The target is large ribosomal subunit protein bL9 from Lactococcus lactis subsp. cremoris. Its binding site lies mostly along a helix, running from a charged stretch rich in glutamate to a hydrophobic patch bordered by a loop.

Target sequence: MKVVFLEDVKGQGKKGQIKEVPTGYAQNFLIKKNLAKVATAAALSEVKGQAKAKEKEEAEFLAEAKALKEVLEKDETVVEIKMKVGQTGHTFGAVDKADIAKALKSQFGLKLDKRKIQLINKIQALGTKDVPVKLHRDVTAVVKVKISEA

Starting binder, a 63-residue miniprotein: MTRAERLQAAQRRVKRKQRRAAAQPASSEEARRRKGQETLRLVAQLFDLGQELLEELDREARQ

Backbone model:
């Protein structure tokens, strides 16, 4: 008898799993105790539909990441961070991943985990630097970060 | 309504705003610049909502 598990059952199946089990075990334990239900055509169609819906949302998110990459990489799109410089022209302090993440949120409304910002060394000089930002497993955008004098 | 359904509704609302803004071409250079900034914010909002939706779907699958 083919069943779909409604809850995790140790040694038998996980919630949402479709599995062939002995009919007596299914009827007298799993189904009776509401731990599984018969894998009817309707139940199997529902599970397939849910998996397909998630796949569609993942494809849409990939498309959204690609669209964001295109906009972020436009020539006019620049993240500006202002720093103080000393009398010798050296910056006081450095720009790290957290600073870039904060600027992306305030200037572009982009809520990005700083761990997605691929900055090897903190930026300690004025000028524009290309900083890779991982938007998706398969999508990395190169963001122009302009460090200018406050 | 579930959290996932609310996120999808919010995502659809942002998509409608983006399509409407794209259908109204800018008439001046300042208007073009404002439209470019609006487009960036809308695209960023769609990305943020998409990420939240997938995280919510993953949480529900693990319950």
């Amino acid at each position: 008898m083919k069943v779909v598990f409604l809850e995790d059952v140790k040694g038998q199946g996980k919630k949402g799993q479709i599995k062939e089990v002995p009919t007596g075990y299914a009827q007298n334990f799993l189904i009776k105790k509401n731990l599984a239900k018969v894998a009817t055509a309707a139940a199997l169609s529902e599970v397939k539909g849910q998996a397909k819906a998630k796949e569609k949302e993942e494809a849409e998110f990939l498309a959204e990441a690609k669209a964001l990459k295109e906009v972020l990489e436009k020539d006019e799109t620049v993240v500006e961070i202002k720093m103080k410089v000393g009398q010798t022209g050296h910056t006081f302090g450095a720009v790290d991943k957290a600073d870039i993440a904060k600027a992306l949120k305030s200037q572009f409304g982009l809520k990005l985990d700083k761990r997605k910002i691929q900055l090897i060394n903190k930026i300690q000089a004025l000028g524009t630097k290309d900083v890779p930002v991982k938007l998706h497993r398969d999508v990395t955008a190169v963001v122009k970060v302009k460090i200018s004098e406050a | 309504m579930t959290r996932a359904e609310r996120l999808q509704a919010a995502q659809r609302r942002v998509k409608r705003k983006q399509r409407r803004a794209a259908a109204q071409p800018a008439s001046s250079e300042e208007a073009r610049r404002r439209k470019g900034q609006e487009t960036l914010r809308l695209v960023a909002q769609l990305f943020d909502l998409g990420q939240e939706l997938l995280e919510e779907l993953d949480r529900e699958a693990r319950q």

Every structure and outcome here comes from computation, and none from measurement.

The binder's second helix makes most of the starting interface. Its L40, V43, A44 and F47 face the hydrophobic patch, which includes target L68, V71, F108 and L110, while its L53, L54, L57 and D58 follow the charged stretch around target K54 and E57. From the first helix, binder Q11 and K15 reach target E64 and E60, respectively. All substitutions are in the binder, and each round is built on and compared with the best design so far.

The first round changes F to M at position 47 and L to H at position 57, and predicted binding to the target is far lower. Binder F47 had nestled among target F61, A65, L68, L110 and L135, and binder L57 had rested against target E57. The variant cannot be placed reliably on the target, so its contacts are unknown. Losing the aromatic ring is a plausible cause, though the histidine may contribute. The starting design stays.

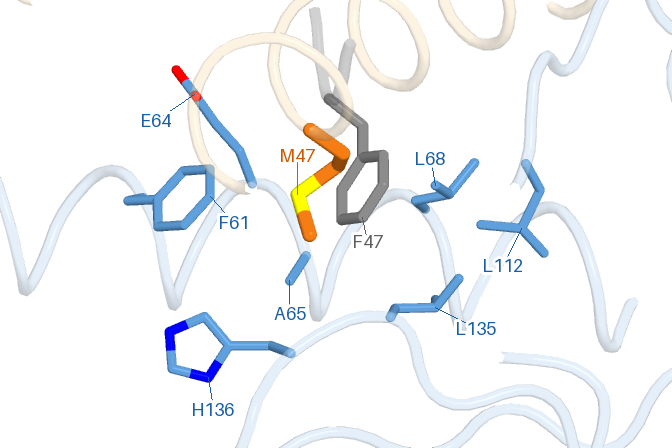
F to M at position 47, with the old side chain gray, the new one orange, and target residues including F61, L68 and L135 blue. Dashes in these pictures mark polar contacts in a single prediction; the description keeps to bonds found in a majority of the models.

With D to N at position 48, the modelled interface binds better. Binder D48 already lay against target K111 and hydrogen-bonded to its backbone. N48 keeps this arrangement and also bonds to the backbone of target G109, probably because an amide can donate hydrogen bonds where a carboxylate only accepts them. The gain comes although binder Q11 and R41 lose their hydrogen bonds to target E64 and Q107, respectively. N48 is carried forward.

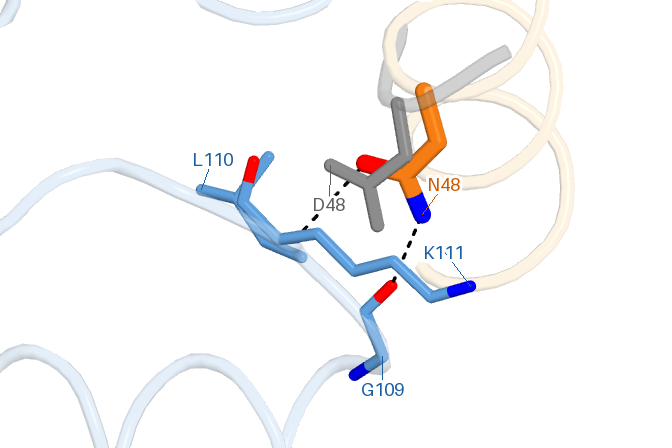
D to N at position 48, beside target G109, L110 and K111.

Our model estimates that Q to R at position 11, together with L to F at position 57, boosts binding. Binder Q11, by now hydrogen-bonded to target E57, gives way to an arginine that forms salt bridges with target E57 and E60 and lies along the latter. The phenylalanine keeps the leucine's contacts with target K54 and E57 and extends to A53. Charge pairing or broader packing could explain the gain, and both substitutions are kept.

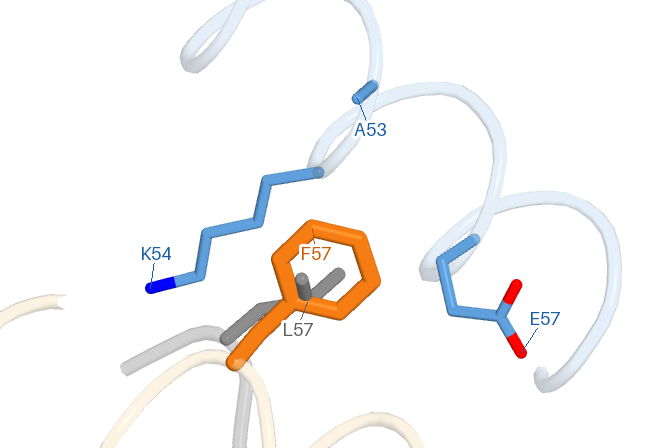
L to F at position 57, with target A53, K54 and E57.

For R to Q at position 11, V to A at position 43 and Q to A at position 51, computed binding is steady. Position 11 trades its salt bridges for a hydrogen bond to target E57. Binder A43 retains target L68 but not A67, and binder A51 retains target F61 but has no hydrogen bond to the K111 backbone. The lost contacts seem dispensable, unless opposing effects cancel. The best design so far is unchanged.

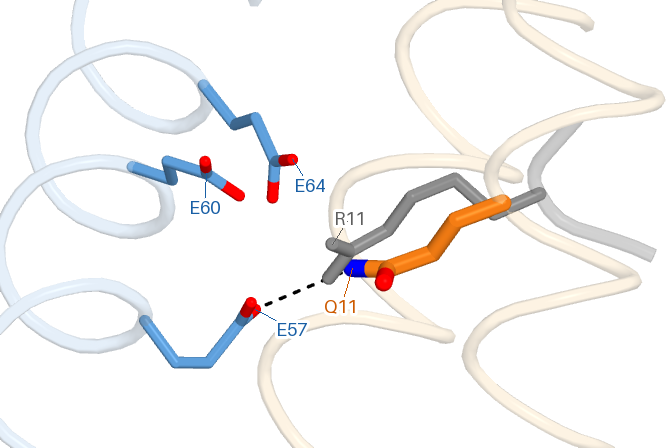
R to Q at position 11, near target E57, E60 and E64.

The variant with A to L at position 44 is predicted to bind worse. The alanine touched target L110, and the leucine reaches target L68 and F108 as well. Elsewhere, however, binder L40 loses target F108, binder R11 stops lying against target E60, and binder F57 leaves target A53. A larger side chain here may wedge the helix out of its preferred position, so the alanine stays.

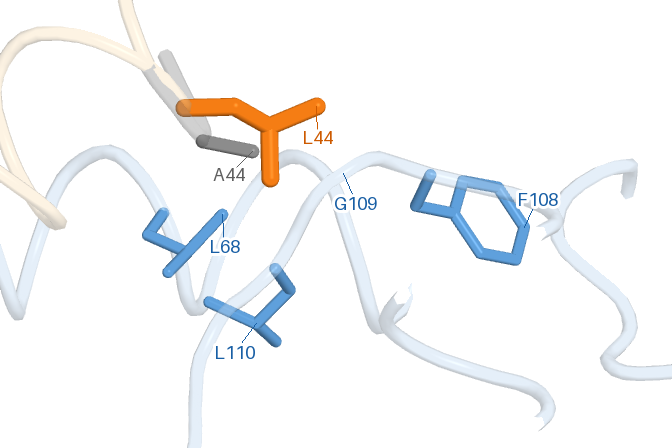
A to L at position 44, among target L68, F108 and L110.

The next round combines R to K at position 11, F to T at position 47 and G to H at position 50, which greatly diminishes estimated binding. The lysine preserves the salt bridges to target E57 and E60. The histidine, replacing a glycine that hardly reached the target, hydrogen-bonds to target E57 and spreads over E60, F61 and E64. Binder T47, though, touches only target F61 and L68, giving up A65, L110, L112 and L135. A small polar residue probably leaves that pocket underfilled, although crowding by the histidine cannot be excluded. None is kept.

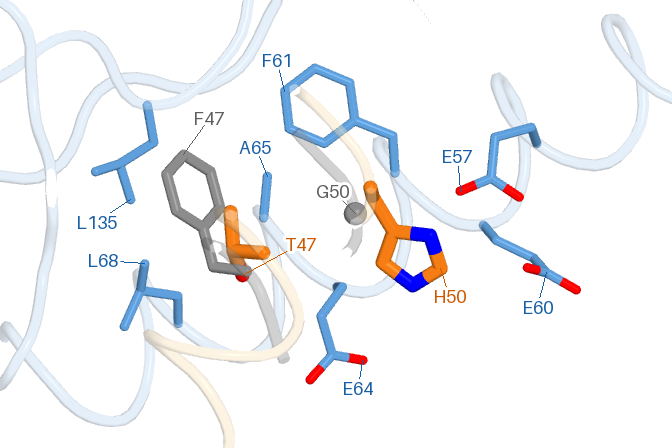
F to T at position 47 and G to H at position 50, with target residues including E57, F61, L68 and L135.

For L to F at position 40 with L to I at position 46, expected binding is lower. Binder F40 adds target L72 and T77 to the leucine's partners, V71 and F108, while binder I46 still rests on target E64. Binder R11 and F57 again lose packing against target E60 and A53, respectively. The bulky ring or the branched isoleucine may shift the binder, and both leucines remain.

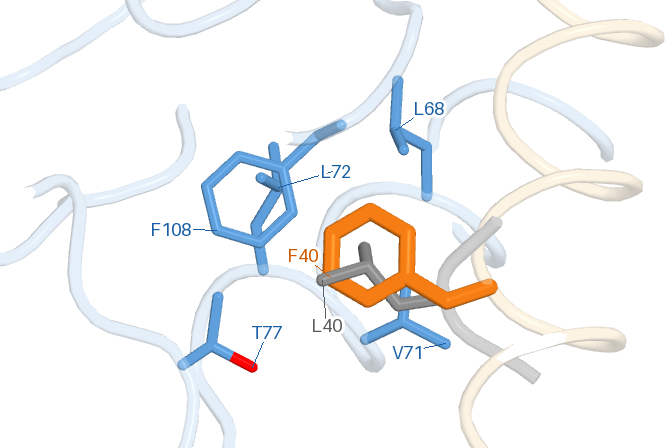
L to F at position 40, beside target V71, L72, T77 and F108.

With V to A at position 43 and Q to V at position 51, the modelled interface binds no differently. The alanine again holds target L68 without A67, and the valine touches target F61 without bonding to the K111 backbone. This supports the inference that the glutamine's hydrogen bond contributes little. Neither substitution is adopted.

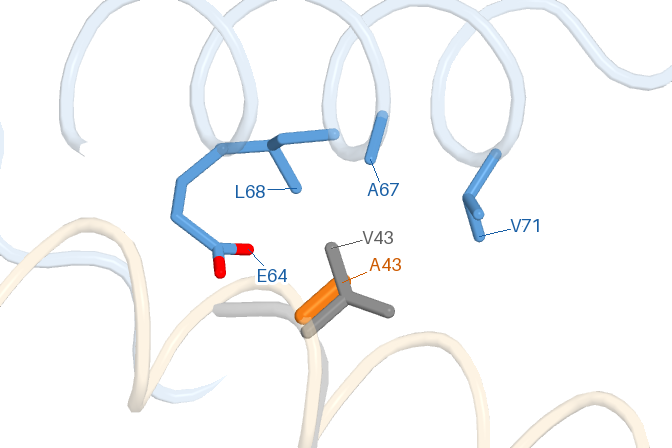
V to A at position 43, facing target A67, L68 and V71.

Our model estimates that R to F at position 11, V to L at position 43 and F to L at position 57 together boost binding. Binder F11 lies against target E64 in place of the arginine's salt bridges, and binder K15 switches its bridge from target E60 to E64. Binder L43 reaches target V71 as well as A67 and L68, while the restored L57 gives up target A53. Fuller coverage of the hydrophobic patch is a reasonable explanation, but no substitution is tested alone. All three are carried forward.

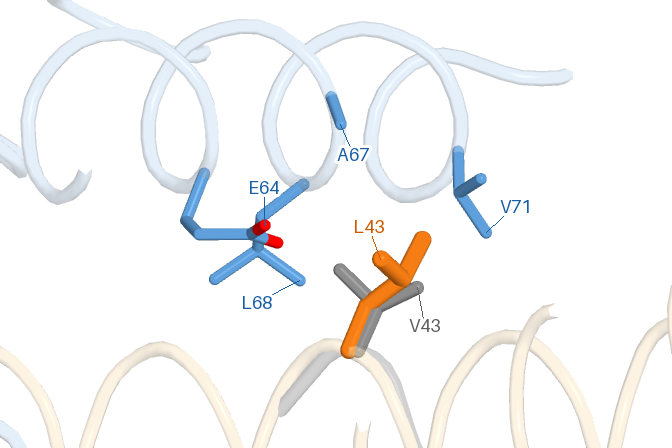
V to L at position 43, facing target A67, L68 and V71.

For K to Y at position 15 and N to H at position 48, predicted binding is lower. The tyrosine only grazes target E64, where the lysine formed a salt bridge. The histidine sits against target L110 and K111 and keeps the K111 backbone hydrogen bond, but loses the one to G109. Either missing polar interaction could account for the drop, and the pair is set aside.

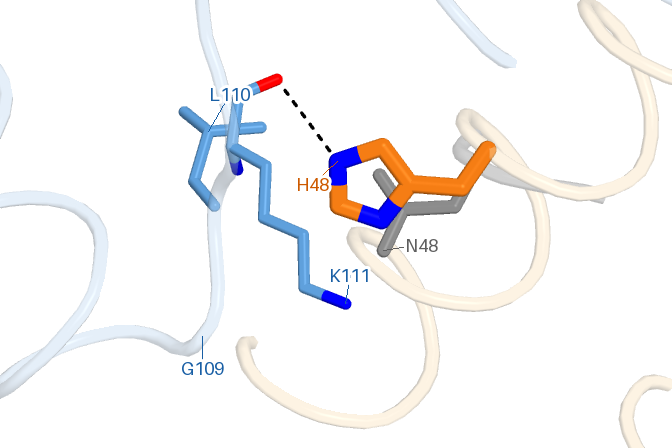
N to H at position 48, beside target G109, L110 and K111.

The variant with L to Y at position 54, D to E at position 58 and R to P at position 62 is computed to bind worse. Binder L54 had fitted among target E57, E58 and F61, and binder D58 had paired with target K54, but neither replacement makes a lasting contact. Binder F47 and Q51 also come away from target F61. The proline touches target E7 and removes a positive charge near target K15, apparently too little to compensate. Nothing is retained.

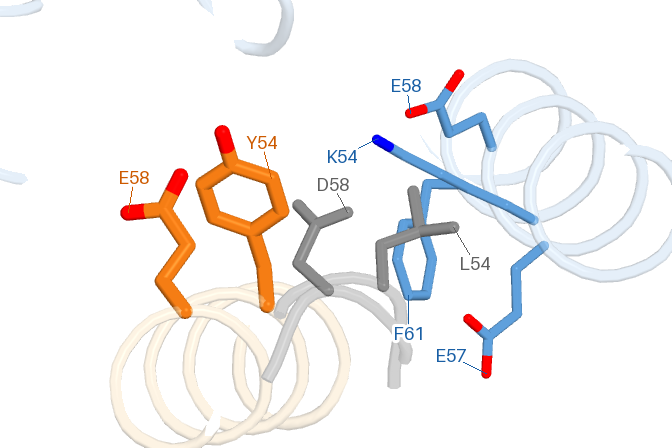
L to Y at position 54 and D to E at position 58, with target K54, E57, E58 and F61.

Changing L to I at position 57 leaves estimated binding about the same. Both isomers lie against target K54 and E57, whose side-chain carbons seem to accept either branching pattern. The leucine stays.

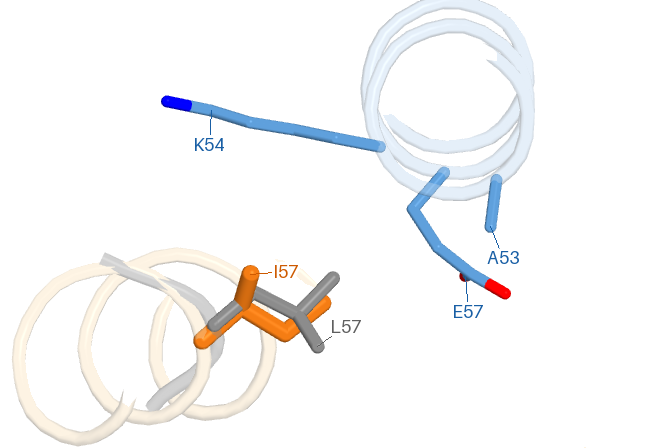
L to I at position 57, with target A53, K54 and E57.

For R to S at position 41, predicted binding is steady. Arginine and serine alike only brush target F108, which suggests that neither length nor charge matters much here. The arginine remains.

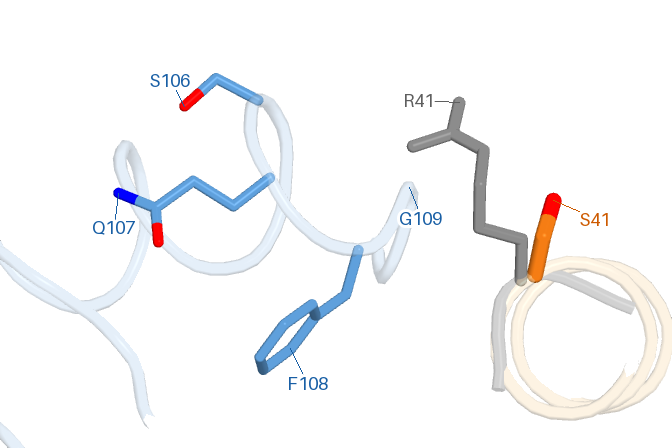
R to S at position 41, near target Q107 and F108.

With Q to F at position 8, the modelled interface binds worse. The glutamine hydrogen-bonded to target E57, whereas the ring can only lean against it. Binder F11 and L53 now touch target F61, but binder F47 loses target F61 and A65, and binder L46 loses target E64. The cost may reflect both the missing hydrogen bond and disturbed packing at the center. Q8 is kept.

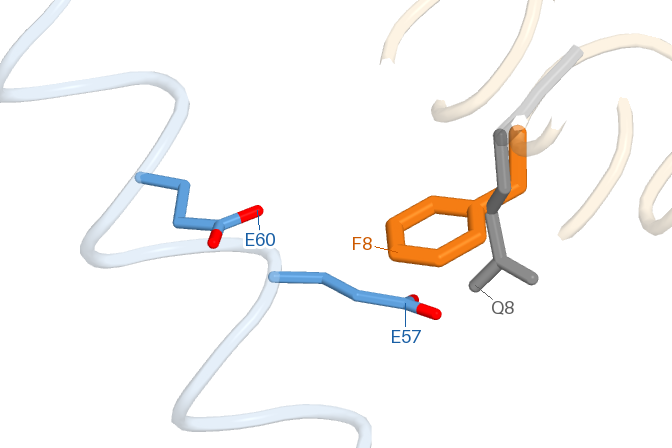
Q to F at position 8, near target E57 and E60.

Our model estimates that R to N at position 12, L to E at position 46 and D to F at position 58 sharply diminish binding. Position 12 has no stable contact before or after. Binder E46 puts a negative charge beside target E64, where the leucine had packed, and binder F58 skims target E58 without the aspartate's salt bridge to target K54. Repulsion and lost charge pairing are both likely contributors, and the variant is dropped.

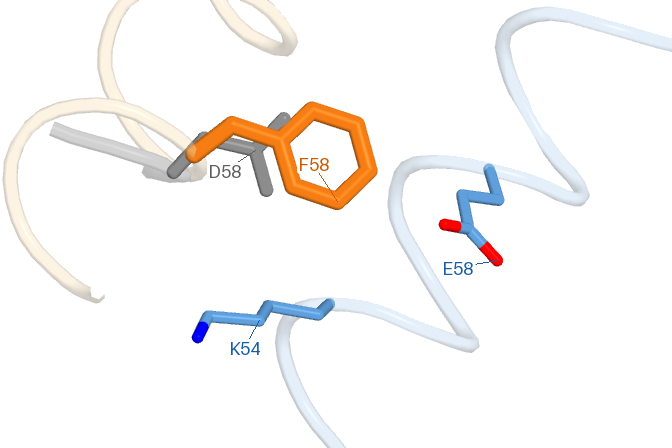
D to F at position 58, with target K54 and E58.

For R to K at position 41, computed binding is steady. The arginine made glancing contact with target F108, and the lysine does little more with target Q107 and F108. As with serine, the position appears tolerant, and the substitution is not adopted.

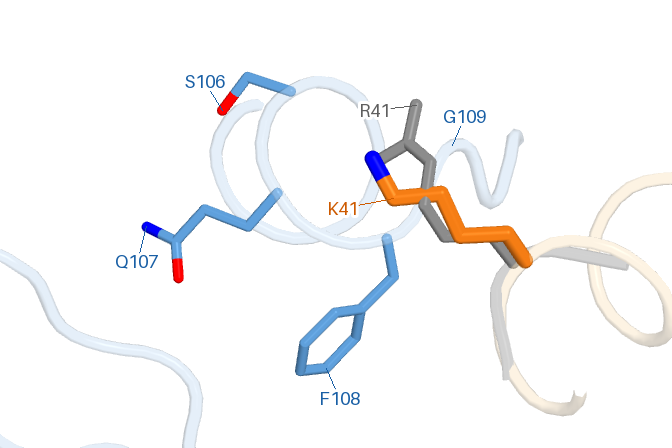
R to K at position 41, near target Q107 and F108.

The best design overall comes from the ninth round and is predicted to bind far better than the start, with a confidently modelled interface. Its net substitutions are Q to F at position 11, V to L at position 43 and D to N at position 48.

Final sequence: MTRAERLQAAFRRVKRKQRRAAAQPASSEEARRRKGQETLRLLAQLFNLGQELLEELDREARQ

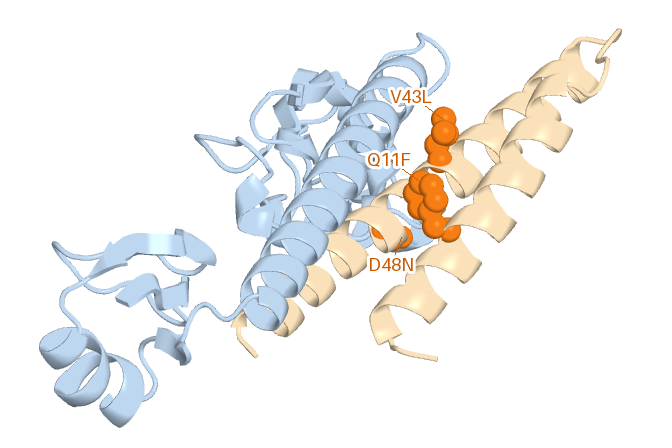
The whole final complex, with the target pale blue, the binder pale orange and the side chains that differ from the start as orange spheres.

The predictions favor a binder helix with a closely fitted hydrophobic face. Phenylalanine at position 47 appears to anchor it among target F61, A65, L68, L110, L112 and L135, although it was only ever replaced alongside other residues. Around it, the favored design has leucines at positions 40, 43, 46 and 54 and a small alanine at 44. At the edges, the predictions favor asparagine at 48 for the target's loop backbone and glutamine at 8 for target E57. Combined substitutions give less direct support to binder F11 and K15 beside target E64, and to binder D58 opposite target K54. Binder positions 41 and 51 seem permissive, and 57 accepts several hydrophobic side chains.

The modelled results argue against extra bulk at 44 and an aromatic ring at 8. With less certainty about individual causes, they also disfavor losing the ring at 47, placing a negative charge at 46, and putting large aromatics at 15, 40, 54 or 58.